# Designing a minibinder against a CheW-like domain-containing protein from Hungatella

The site on this Hungatella CheW-like domain-containing protein posed a problem of mixed chemistry. Aromatic and aliphatic side chains, many on β-strands, lay beside charged and polar groups, and a helical binder of 72 residues had to accommodate both.

Target sequence: MMETFLCFESKGAFFLIPLKLVRHIVQGNAGQEKTIVFEGCEAEIYSVGAFWGDSREQEYAVLLDAEDSLPAILADRVAGVFEVPDTRIFKLPEDVTGEKNDFLTQAVYLDSSGCWAFVMDIERFLNKERD

Starting binder: MSYAEEVLEVIKENKDNPNLQSILMDLYEEYEEKLEEEEEDEERRRKLEEAGAVIAYVMFMNGVSPLKFKAR

Predicted starting complex, target first:
């Protein structure tokens, strides 16, 4: 069984989001604003990887079609679309991930990029950010 | 013992080591090289991929970018 992901880079790491959740990708310097307006709807802006204090402006926003919301995840770069067999998606050990990053429990080695990327659980990520 | 478990033990033994970031970079390079060289044994490749994922995640959590180290 194959899973299809959009891969983006944010603050020094690659992240994967199921492509079916991706509604649109915009390019722009909107990282200082709280929302982006897309097709008459306000999208809430989020960023991942900010723990390192990297404050560079992120030029891309990946708009997601989540069940009850239209979140936008900022990205430094959109690296492409990858099809990955589900047998090559690895669950990270629980004693490594802990509670702080319970939205990052899986990872994939992207052969063509020579890099590991982390699969985002969007629902868990958004729940943590709504605090 | 799996490669991922081996890596975790090294990390845990060194979690108070002031050189932990250097240890992580060495492990990442070691496992990336092993993975690049392994073309025939798919089961071994998957185990190496799993171990590398642990290393990359711990690097990320300790302020070492897996992407910047490699210079992509």
């Amino acid at each position: 069984m194959m899973e299809t992901f959009l891969c983006f880079e944010s603050k020094g790491a690659f992240f994967l989001i199921p492509l079916k959740l991706v509604r649109h990708i915009v390019q722009g310097n909107a990282g200082q604003e709280k929302t982006i307006v897309f097709e008459g709807c306000e999208a809430e802006i989020y960023s991942v990887g900010a723990f390192w204090g990297d404050s560079r402006e992120q030029e891309y926003a990946v708009l997601l079609d989540a069940e009850d919301s239209l979140p936008a995840i900022l990205a430094d770069r959109v690296a492409g679309v990858f099809e990955v067999p589900d047998t090559r998606i690895f669950k990270l050990p629980e004693d490594v991930t802990g509670e702080k990053n319970d939205f990052l429990t899986q990872a994939v080695y992207l052969d063509s990029s020579g890099c590991w990327a982390f699969v985002m659980d969007i629902e868990r990520f958004l729940n943590k950010e709504r605090d | 013992m799996s490669y991922a478990e081996e890596v975790l033990e090294v990390i845990k033994e060194n979690k108070d080591n002031p050189n932990l970031q250097s240890i992580l970079m060495d492990l990442y390079e070691e496992y990336e090289e092993k993975l690049e060289e392994e073309e025939e044994d798919e089961e071994r490749r998957r185990k190496l991929e799993e171990a590398g994922a642990v290393i990359a995640y711990v690097m990320f959590m300790n302020g070492v970018s897996p992407l910047k180290f490699k210079a992509r």

All structures and outcomes here were model predictions, with no experimental test behind them. Each candidate was made from the incumbent, the best design up to that point, and compared with it. All mutations were in the binder, whose third helix supplied most of the interface.

## 1. Glu49 to Phe, Phe60 to Tyr

In helix 3, Glu49 formed a salt bridge with target Arg88 and touched Phe90 and Tyr109, but lay near the like-charged Asp111. Phe60 rested against target Ala13, Phe15, Phe51, Trp52 and Phe118.

With both mutations, the binder was predicted to be essentially unchanged in binding, and the incumbent stayed. Phe49 met target Phe90 and Trp116, while Tyr60 lost Phe15 and Trp52. A gain at one position may have offset a loss at the other.

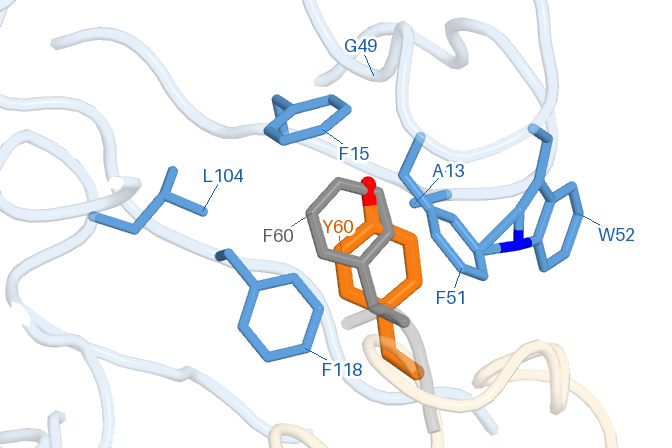
Phe60 to Tyr near target Ala13, Phe51 and Phe118, with the old side chain gray, the new one orange and target residues blue. Here and below, any dashes link polar atoms that lie close in one sampled model; only those that persist from model to model count as bonds in the text.

## 2. Glu49 to Asp, Gly52 to Val, Ala53 to Tyr, Tyr57 to Arg

Glu49 paired with target Arg88, while Gly52 and Ala53 only grazed target Trp116. Tyr57 sat among target Leu92, Val96, Thr97, Asn101, Leu104 and Phe118.

The predicted result was a large loss in binding, with no reliable placement on the target. Crowding at the small residues and a charge in a mostly nonpolar pocket were both plausible causes, but could not be separated.

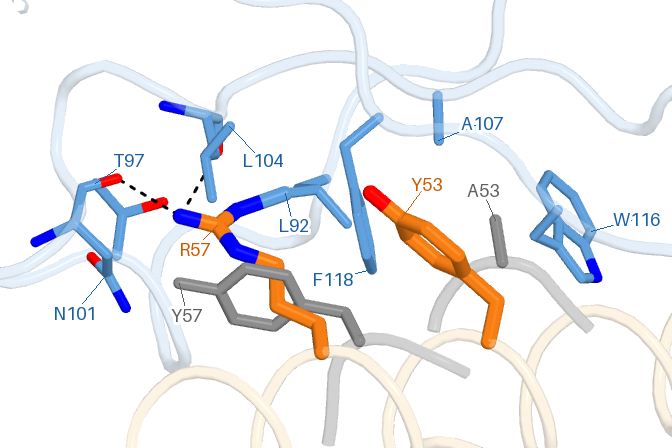
Tyr57 to Arg and Ala53 to Tyr, with target Leu92, Leu104, Trp116 and Phe118.

## 3. Arg46 to Glu, Glu49 to Ile, Phe60 to Leu, Lys70 to Leu

Arg46 touched target Phe90 and the like-charged Arg88, Glu49's partner. Phe60 lay in its aromatic patch, and Lys70, in the C-terminal loop, brushed target Gly114.

The computed call was worse. The like-charge pairings disappeared and Leu70 reached target Cys115, but the salt bridge to Arg88 went too, and Leu60 lost Phe15 and Phe51. No single mutation could be blamed.

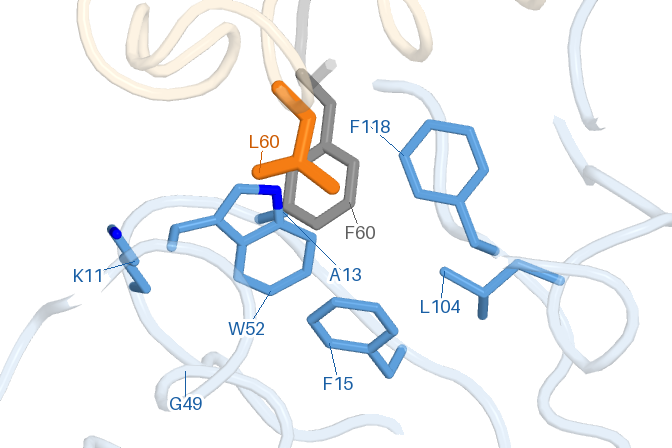
Phe60 to Leu, with target Ala13, Phe15, Trp52 and Phe118.

## 4. Gly52 to Tyr

Gly52, in helix 3, made only marginal contact with target Trp116.

The mutation compromised predicted affinity. Tyr52 did lie against Trp116, but binder Glu50 lost target Phe90, and binder Ser65 and Leu67 no longer packed on target Gly12. The ring probably found room at the expense of the fit elsewhere.

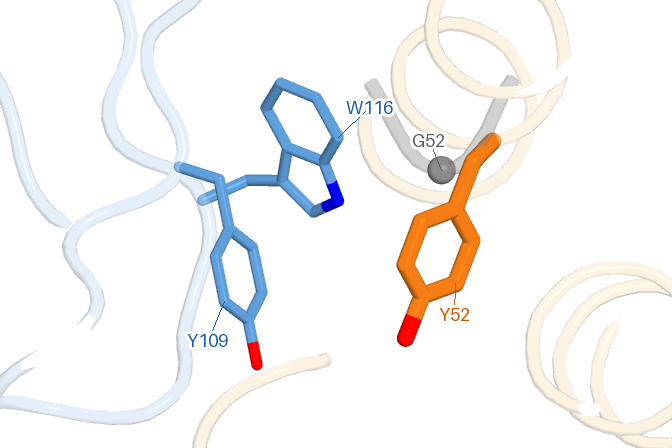
Gly52 to Tyr beside target Tyr109 and Trp116.

## 5. Ala53 to Leu

The methyl group of Ala53 lightly touched target Leu92, Ala107, Trp116 and Phe118.

The variant's modelled affinity was far lower than the incumbent's, and no dependable binding mode emerged. Leucine suited these neighbours chemically, so size was the likely problem: the light contacts seemed to mark a tight space with little room to fill.

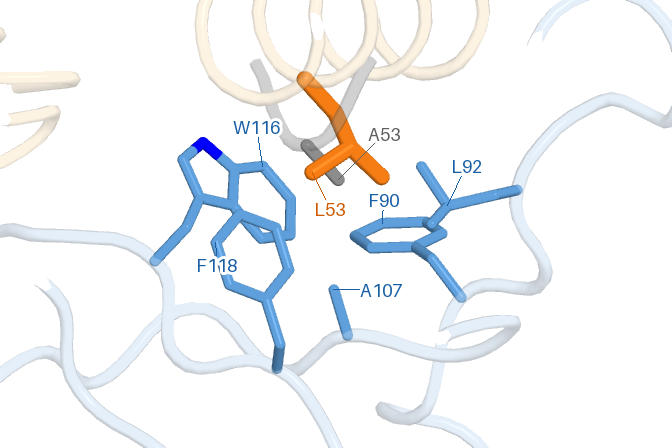
Ala53 to Leu among target Phe90, Leu92, Ala107, Trp116 and Phe118.

## 6. Glu49 to Met

Glu49 held its carboxylate between target Arg88 and Asp111, beside the rings of Phe90 and Tyr109.

Carrying Met49, the binder was expected to attach more firmly, and it became the incumbent. Methionine packed against target Phe90, Tyr109 and Trp116, and binder Tyr28 gained a hydrogen bond to Trp116. A flexible, nonpolar chain apparently suited these rings and escaped repulsion from Asp111, outweighing the lost salt bridge.

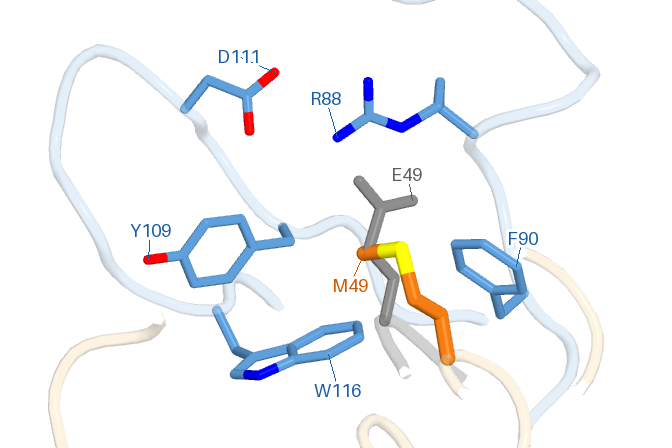
Glu49 to Met, with target Arg88, Phe90, Tyr109, Asp111 and Trp116.

## 7. Tyr57 to Phe

Tyr57 filled the pocket around target Leu92, Val96, Leu104 and Phe118, and now hydrogen-bonded to Asn101.

Without the hydroxyl, the binder was about unchanged in predicted binding, so the incumbent kept tyrosine. Phe57 preserved the packing and still touched Asn101, suggesting that the ring mattered more than the hydrogen bond.

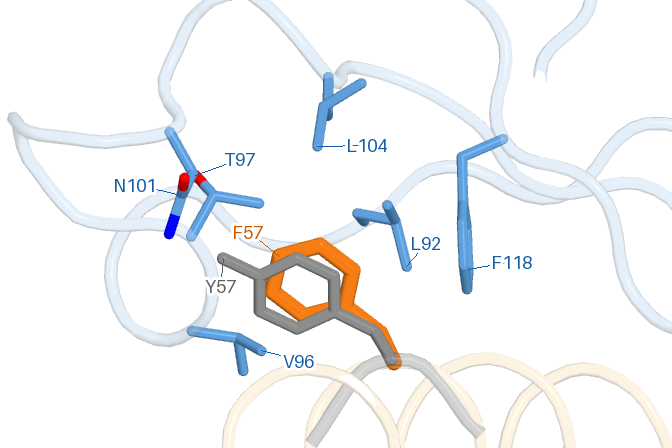
Tyr57 to Phe, with target Leu92, Val96, Asn101, Leu104 and Phe118.

## 8. Tyr28 to Ser, Glu50 to Asp

Tyr28 reached from helix 2 to hydrogen-bond with target Trp116, and Glu50 leaned on target Phe90.

Modelled binding suffered a large loss relative to the incumbent. Ser28 made no lasting contact, and Asp50 only skimmed target Phe90 and Lys91. Both replacements seemed too short for their partners, though their shares of the loss were unknown.

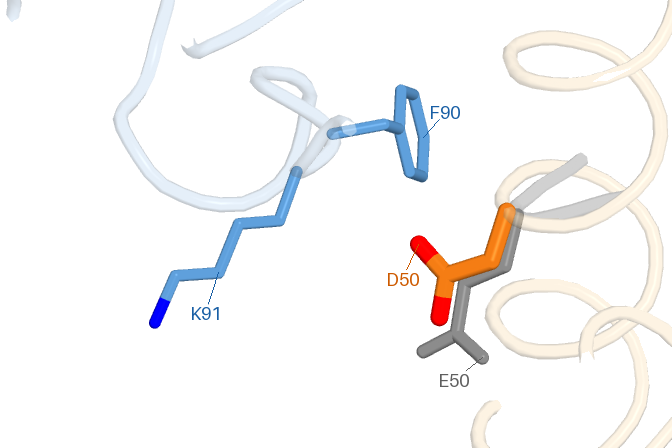
Glu50 to Asp near target Phe90 and Lys91.

## 9. Gly52 to Phe

Gly52 still sat at the edge of contact with target Trp116.

The prediction came out far worse. Phe52 packed on Trp116, but binder Tyr28 lost its hydrogen bond to that residue, Met49 lost target Tyr109, and Tyr57 lost target Leu104. As with tyrosine, a ring here appeared to displace more useful interactions.

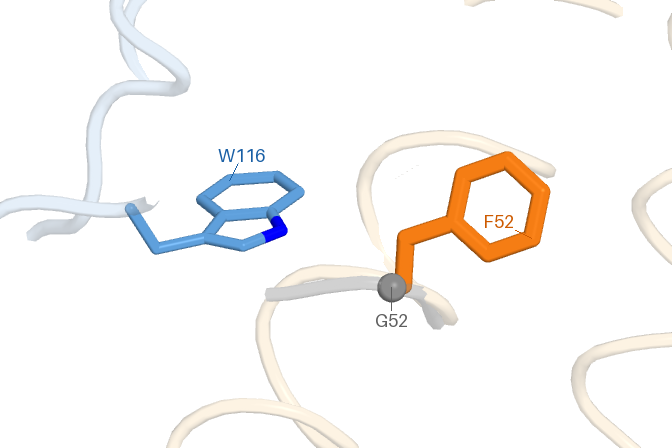
Gly52 to Phe beside target Trp116.

## 10. Val58 to Trp

Val58, in helix 3, just reached target Val96.

The mutation weakened computed affinity. Trp58 found no stable partner on the target, while binder Tyr57 lost target Leu104 and Met61 lost target Trp52. The indole may have disturbed nearby packing while adding none of its own.

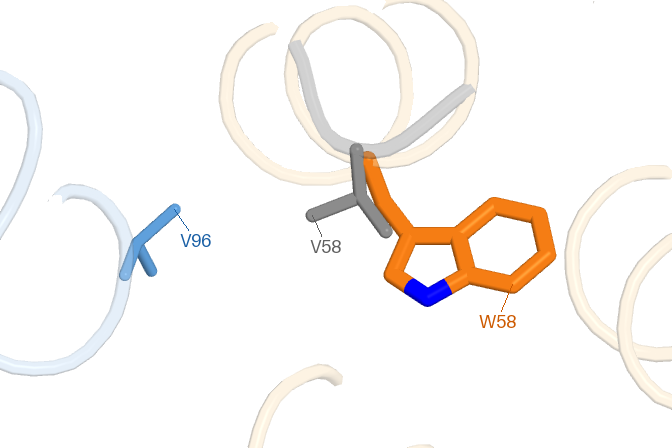
Val58 to Trp near target Val96.

## 11. Leu8 to Phe, Met49 to Ile, Ala53 to Glu, Tyr57 to Lys

Leu8, in helix 1, touched target Val96. Met49 and Ala53 both met target Trp116, and Tyr57 occupied the pocket by Leu92 and Phe118.

Predicted affinity was far lower, and the complex had no trustworthy structure. Burying charges at 53 and 57 was a likely cause, since both would shed water for largely nonpolar surroundings, but neither mutation was isolated.

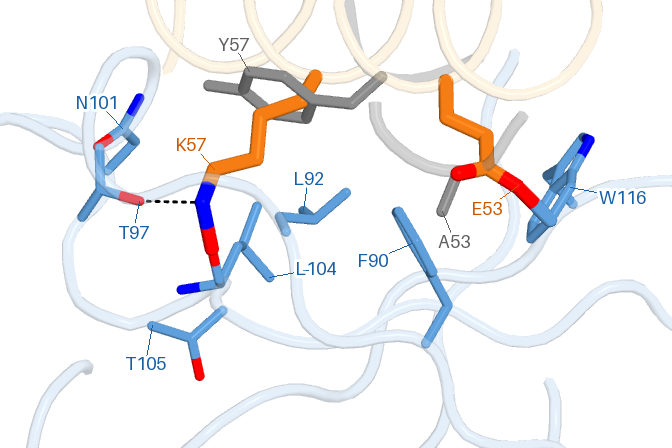
Tyr57 to Lys and Ala53 to Glu, with target Phe90, Leu92, Leu104 and Trp116.

## 12. Val54 to Ala

Val54, in helix 3, nestled against target Pro93 and Val96.

With alanine, the binder was predicted to attach less firmly. Ala54 kept Pro93 but lost Val96, and binder Met49 slipped off target Tyr109. Valine's branched side chain probably covered this nonpolar patch better than a lone methyl could.

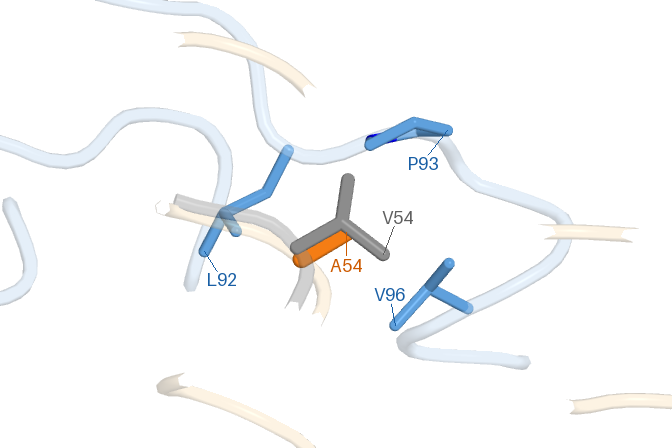
Val54 to Ala, with target Leu92, Pro93 and Val96.

## 13. Ala53 to Ile

In the incumbent, Ala53 rested directly on target Trp116.

Carrying Ile53, the binder was severely impaired in predicted binding. Isoleucine reached target Phe90 and Ala107 as well as Trp116, yet binder Val54 lost target Val96. Taken with the leucine result, this suggested that extra bulk kept the helix from seating properly.

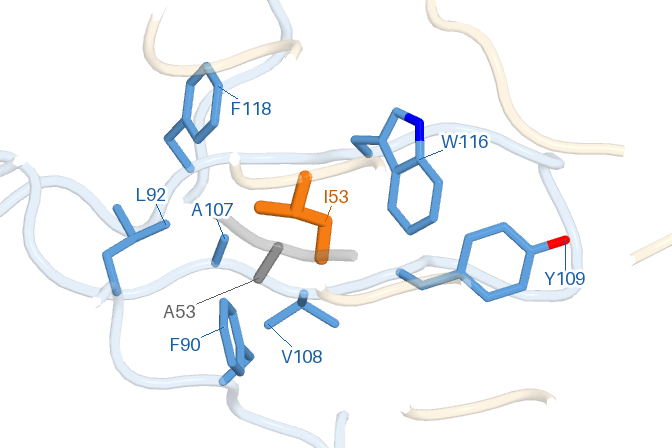
Ala53 to Ile among target Phe90, Ala107, Trp116 and Phe118.

## 14. Leu8 to Lys, Gly52 to Ser, Lys68 to His, Phe69 to His

Leu8 touched target Val96, and Gly52 grazed target Trp116. In the loop, Lys68 had no persistent partner, and Phe69 brushed target Tyr109 and Gly114.

The computed result was near parity, and the incumbent remained. Lys8 formed a salt bridge with target Asp95, Ser52 stayed in light contact with Trp116, and neither histidine engaged the target. Lost packing at binder Met49, Tyr57 and Met61 may have cancelled any benefit.

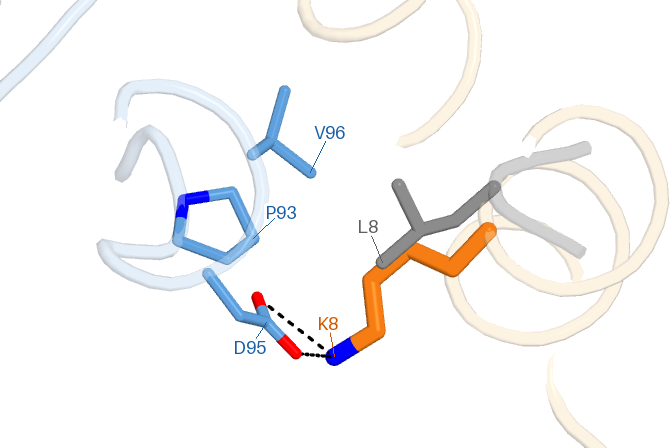
Leu8 to Lys, with target Pro93, Asp95 and Val96.

## 15. Ala4 to Lys, Arg46 to Gln, Tyr57 to Phe, Phe60 to His

Ala4, in helix 1, made no regular contact. Arg46 hydrogen-bonded to the backbone of target Thr87 and touched Phe90. Tyr57 bonded to target Asn101, and Phe60 lay against target Lys11, Ala13, Phe15, Trp52 and Phe118.

The predicted call was better, and all four mutations were carried forward. Gln46 kept the backbone bond, Phe57 kept the pocket, His60 touched target Ala13 and Phe118, and Lys4 grazed Pro93. Binder Ala53 and Val58 gained packing on target Phe90 and Val96, respectively. Removing a positive charge near target Arg88 may have helped, but credit belonged to the set.

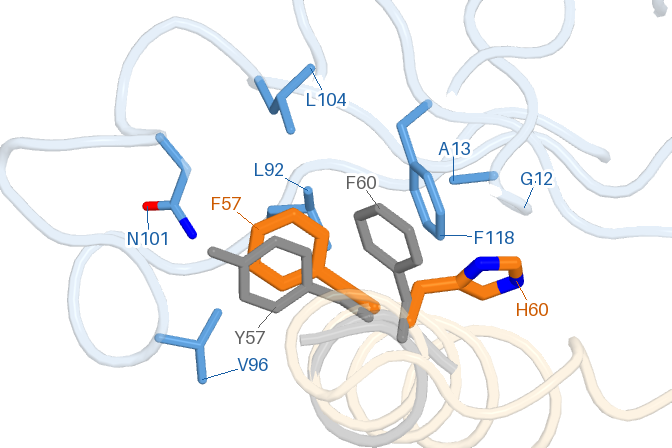
Tyr57 to Phe and Phe60 to His, with target Ala13, Leu92, Val96, Leu104 and Phe118.

## 16. Ser2 to Thr, Glu32 to Gln

Neither Ser2, near the N-terminus, nor Glu32, in helix 2, had a steady target partner.

The pair boosted predicted affinity and entered the incumbent. The new residues also stayed off the target, although binder Gln46 gained target Phe90, and binder Lys68 gained Cys115 and a hydrogen bond to the Ser113 backbone. Direct contacts did not explain the improvement.

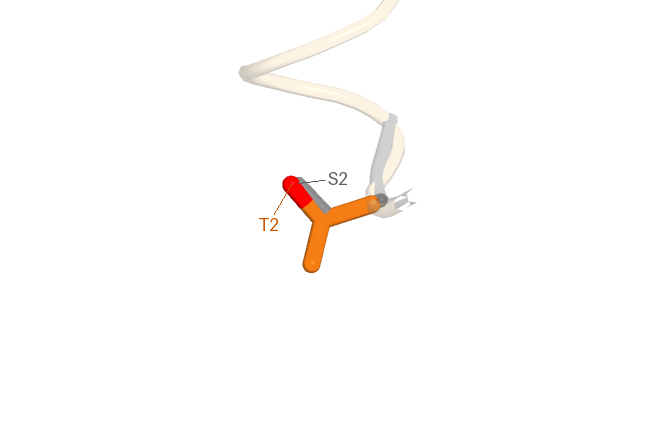
Ser2 to Thr, with no target residue close enough to be drawn.

## 17. Lys4 to Ile, Ala56 to Gly, Leu67 to Asp, Phe69 to Val

Lys4 grazed target Pro93, Ala56 rested on Trp116, and Leu67 brushed Gly114, Cys115 and Trp116. Phe69 now packed on target Tyr109 and Trp116, with backbone hydrogen bonds to Tyr109 and Gly114.

Computed affinity was far lower than the incumbent's. The binder shifted on the target, Asp67 and Val69 disengaged, and Gly56 and Ile4 made only slight contact. Releasing the loop and putting glycine into the helix could each have contributed.

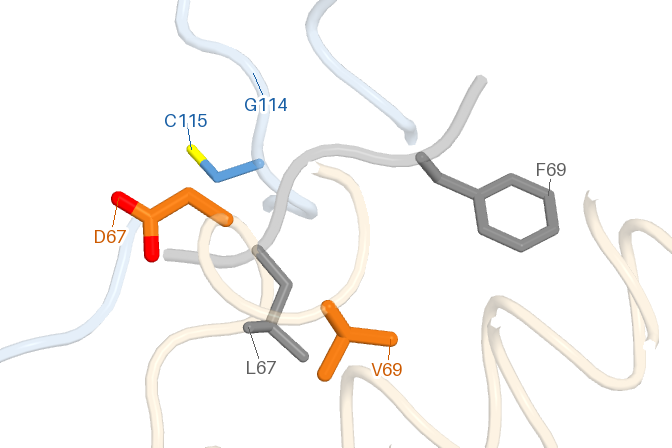
Phe69 to Val and Leu67 to Asp near target Gly114 and Cys115, with the old binder laid onto the new pose.

## 18. Val54 to Ile, Leu67 to Ala

Val54 covered target Pro93 and Val96, while Leu67 lightly touched target Gly114, Cys115 and Trp116.

This candidate was expected to attach less firmly and was set aside. Ile54 kept the same partners, Ala67 lost contact, and binder Gln46 and Ala53 came off target Phe90. Either added bulk in the helix or a looser loop might have been responsible.

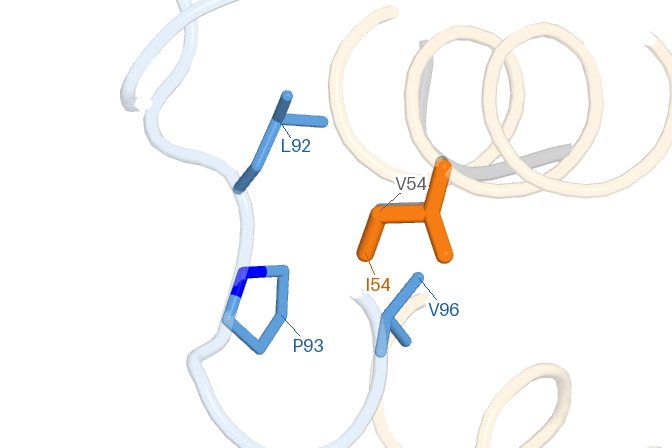
Val54 to Ile, with target Leu92, Pro93 and Val96.

## What the predictions favored

The best design was candidate 16, combining Ser2 to Thr, Ala4 to Lys, Glu32 to Gln, Arg46 to Gln, Glu49 to Met, Tyr57 to Phe and Phe60 to His. It was predicted to bind far better than the start, with a confidently modelled interface.

Final binder: MTYKEEVLEVIKENKDNPNLQSILMDLYEEYQEKLEEEEEDEERRQKLMEAGAVIAFVMHMNGVSPLKFKAR

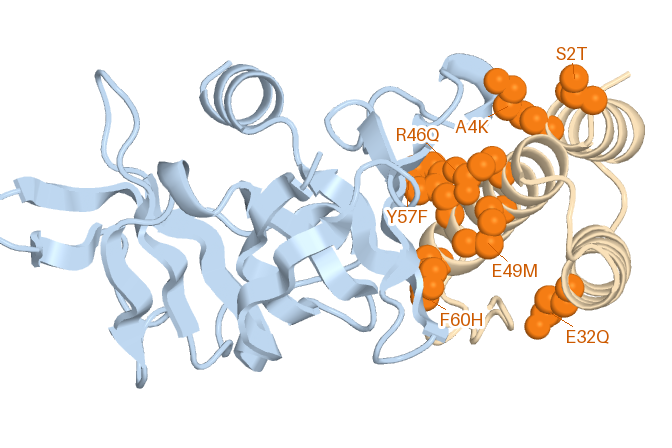
The final complex, with the target pale blue, the binder pale orange and side chains that differ from the start as orange spheres.

The predictions favored a close-fitting, largely nonpolar face on helix 3. This meant methionine at binder position 49 against target Phe90 and Tyr109, valine at 54 over target Pro93 and Val96, and either phenylalanine or tyrosine at 57 in the pocket of target Leu92, Leu104 and Phe118. Small residues suited 52 and 53, beside target Trp116.

Evidence from combined mutations was less certain. It supported a neutral hydrogen-bonding residue at 46, tolerated histidine at 60, and argued for keeping Tyr28, Glu50, Ala56 and Leu67. Phe69 tied the final loop to target Tyr109 and Trp116, although an earlier candidate had replaced it without net loss.

The changes to avoid were aromatic rings at 52, bulk at 53, alanine at 54, tryptophan at 58 and, probably, charges at 53 or 57. On this target, an added contact often accompanied weaker predicted binding when the surrounding fit suffered.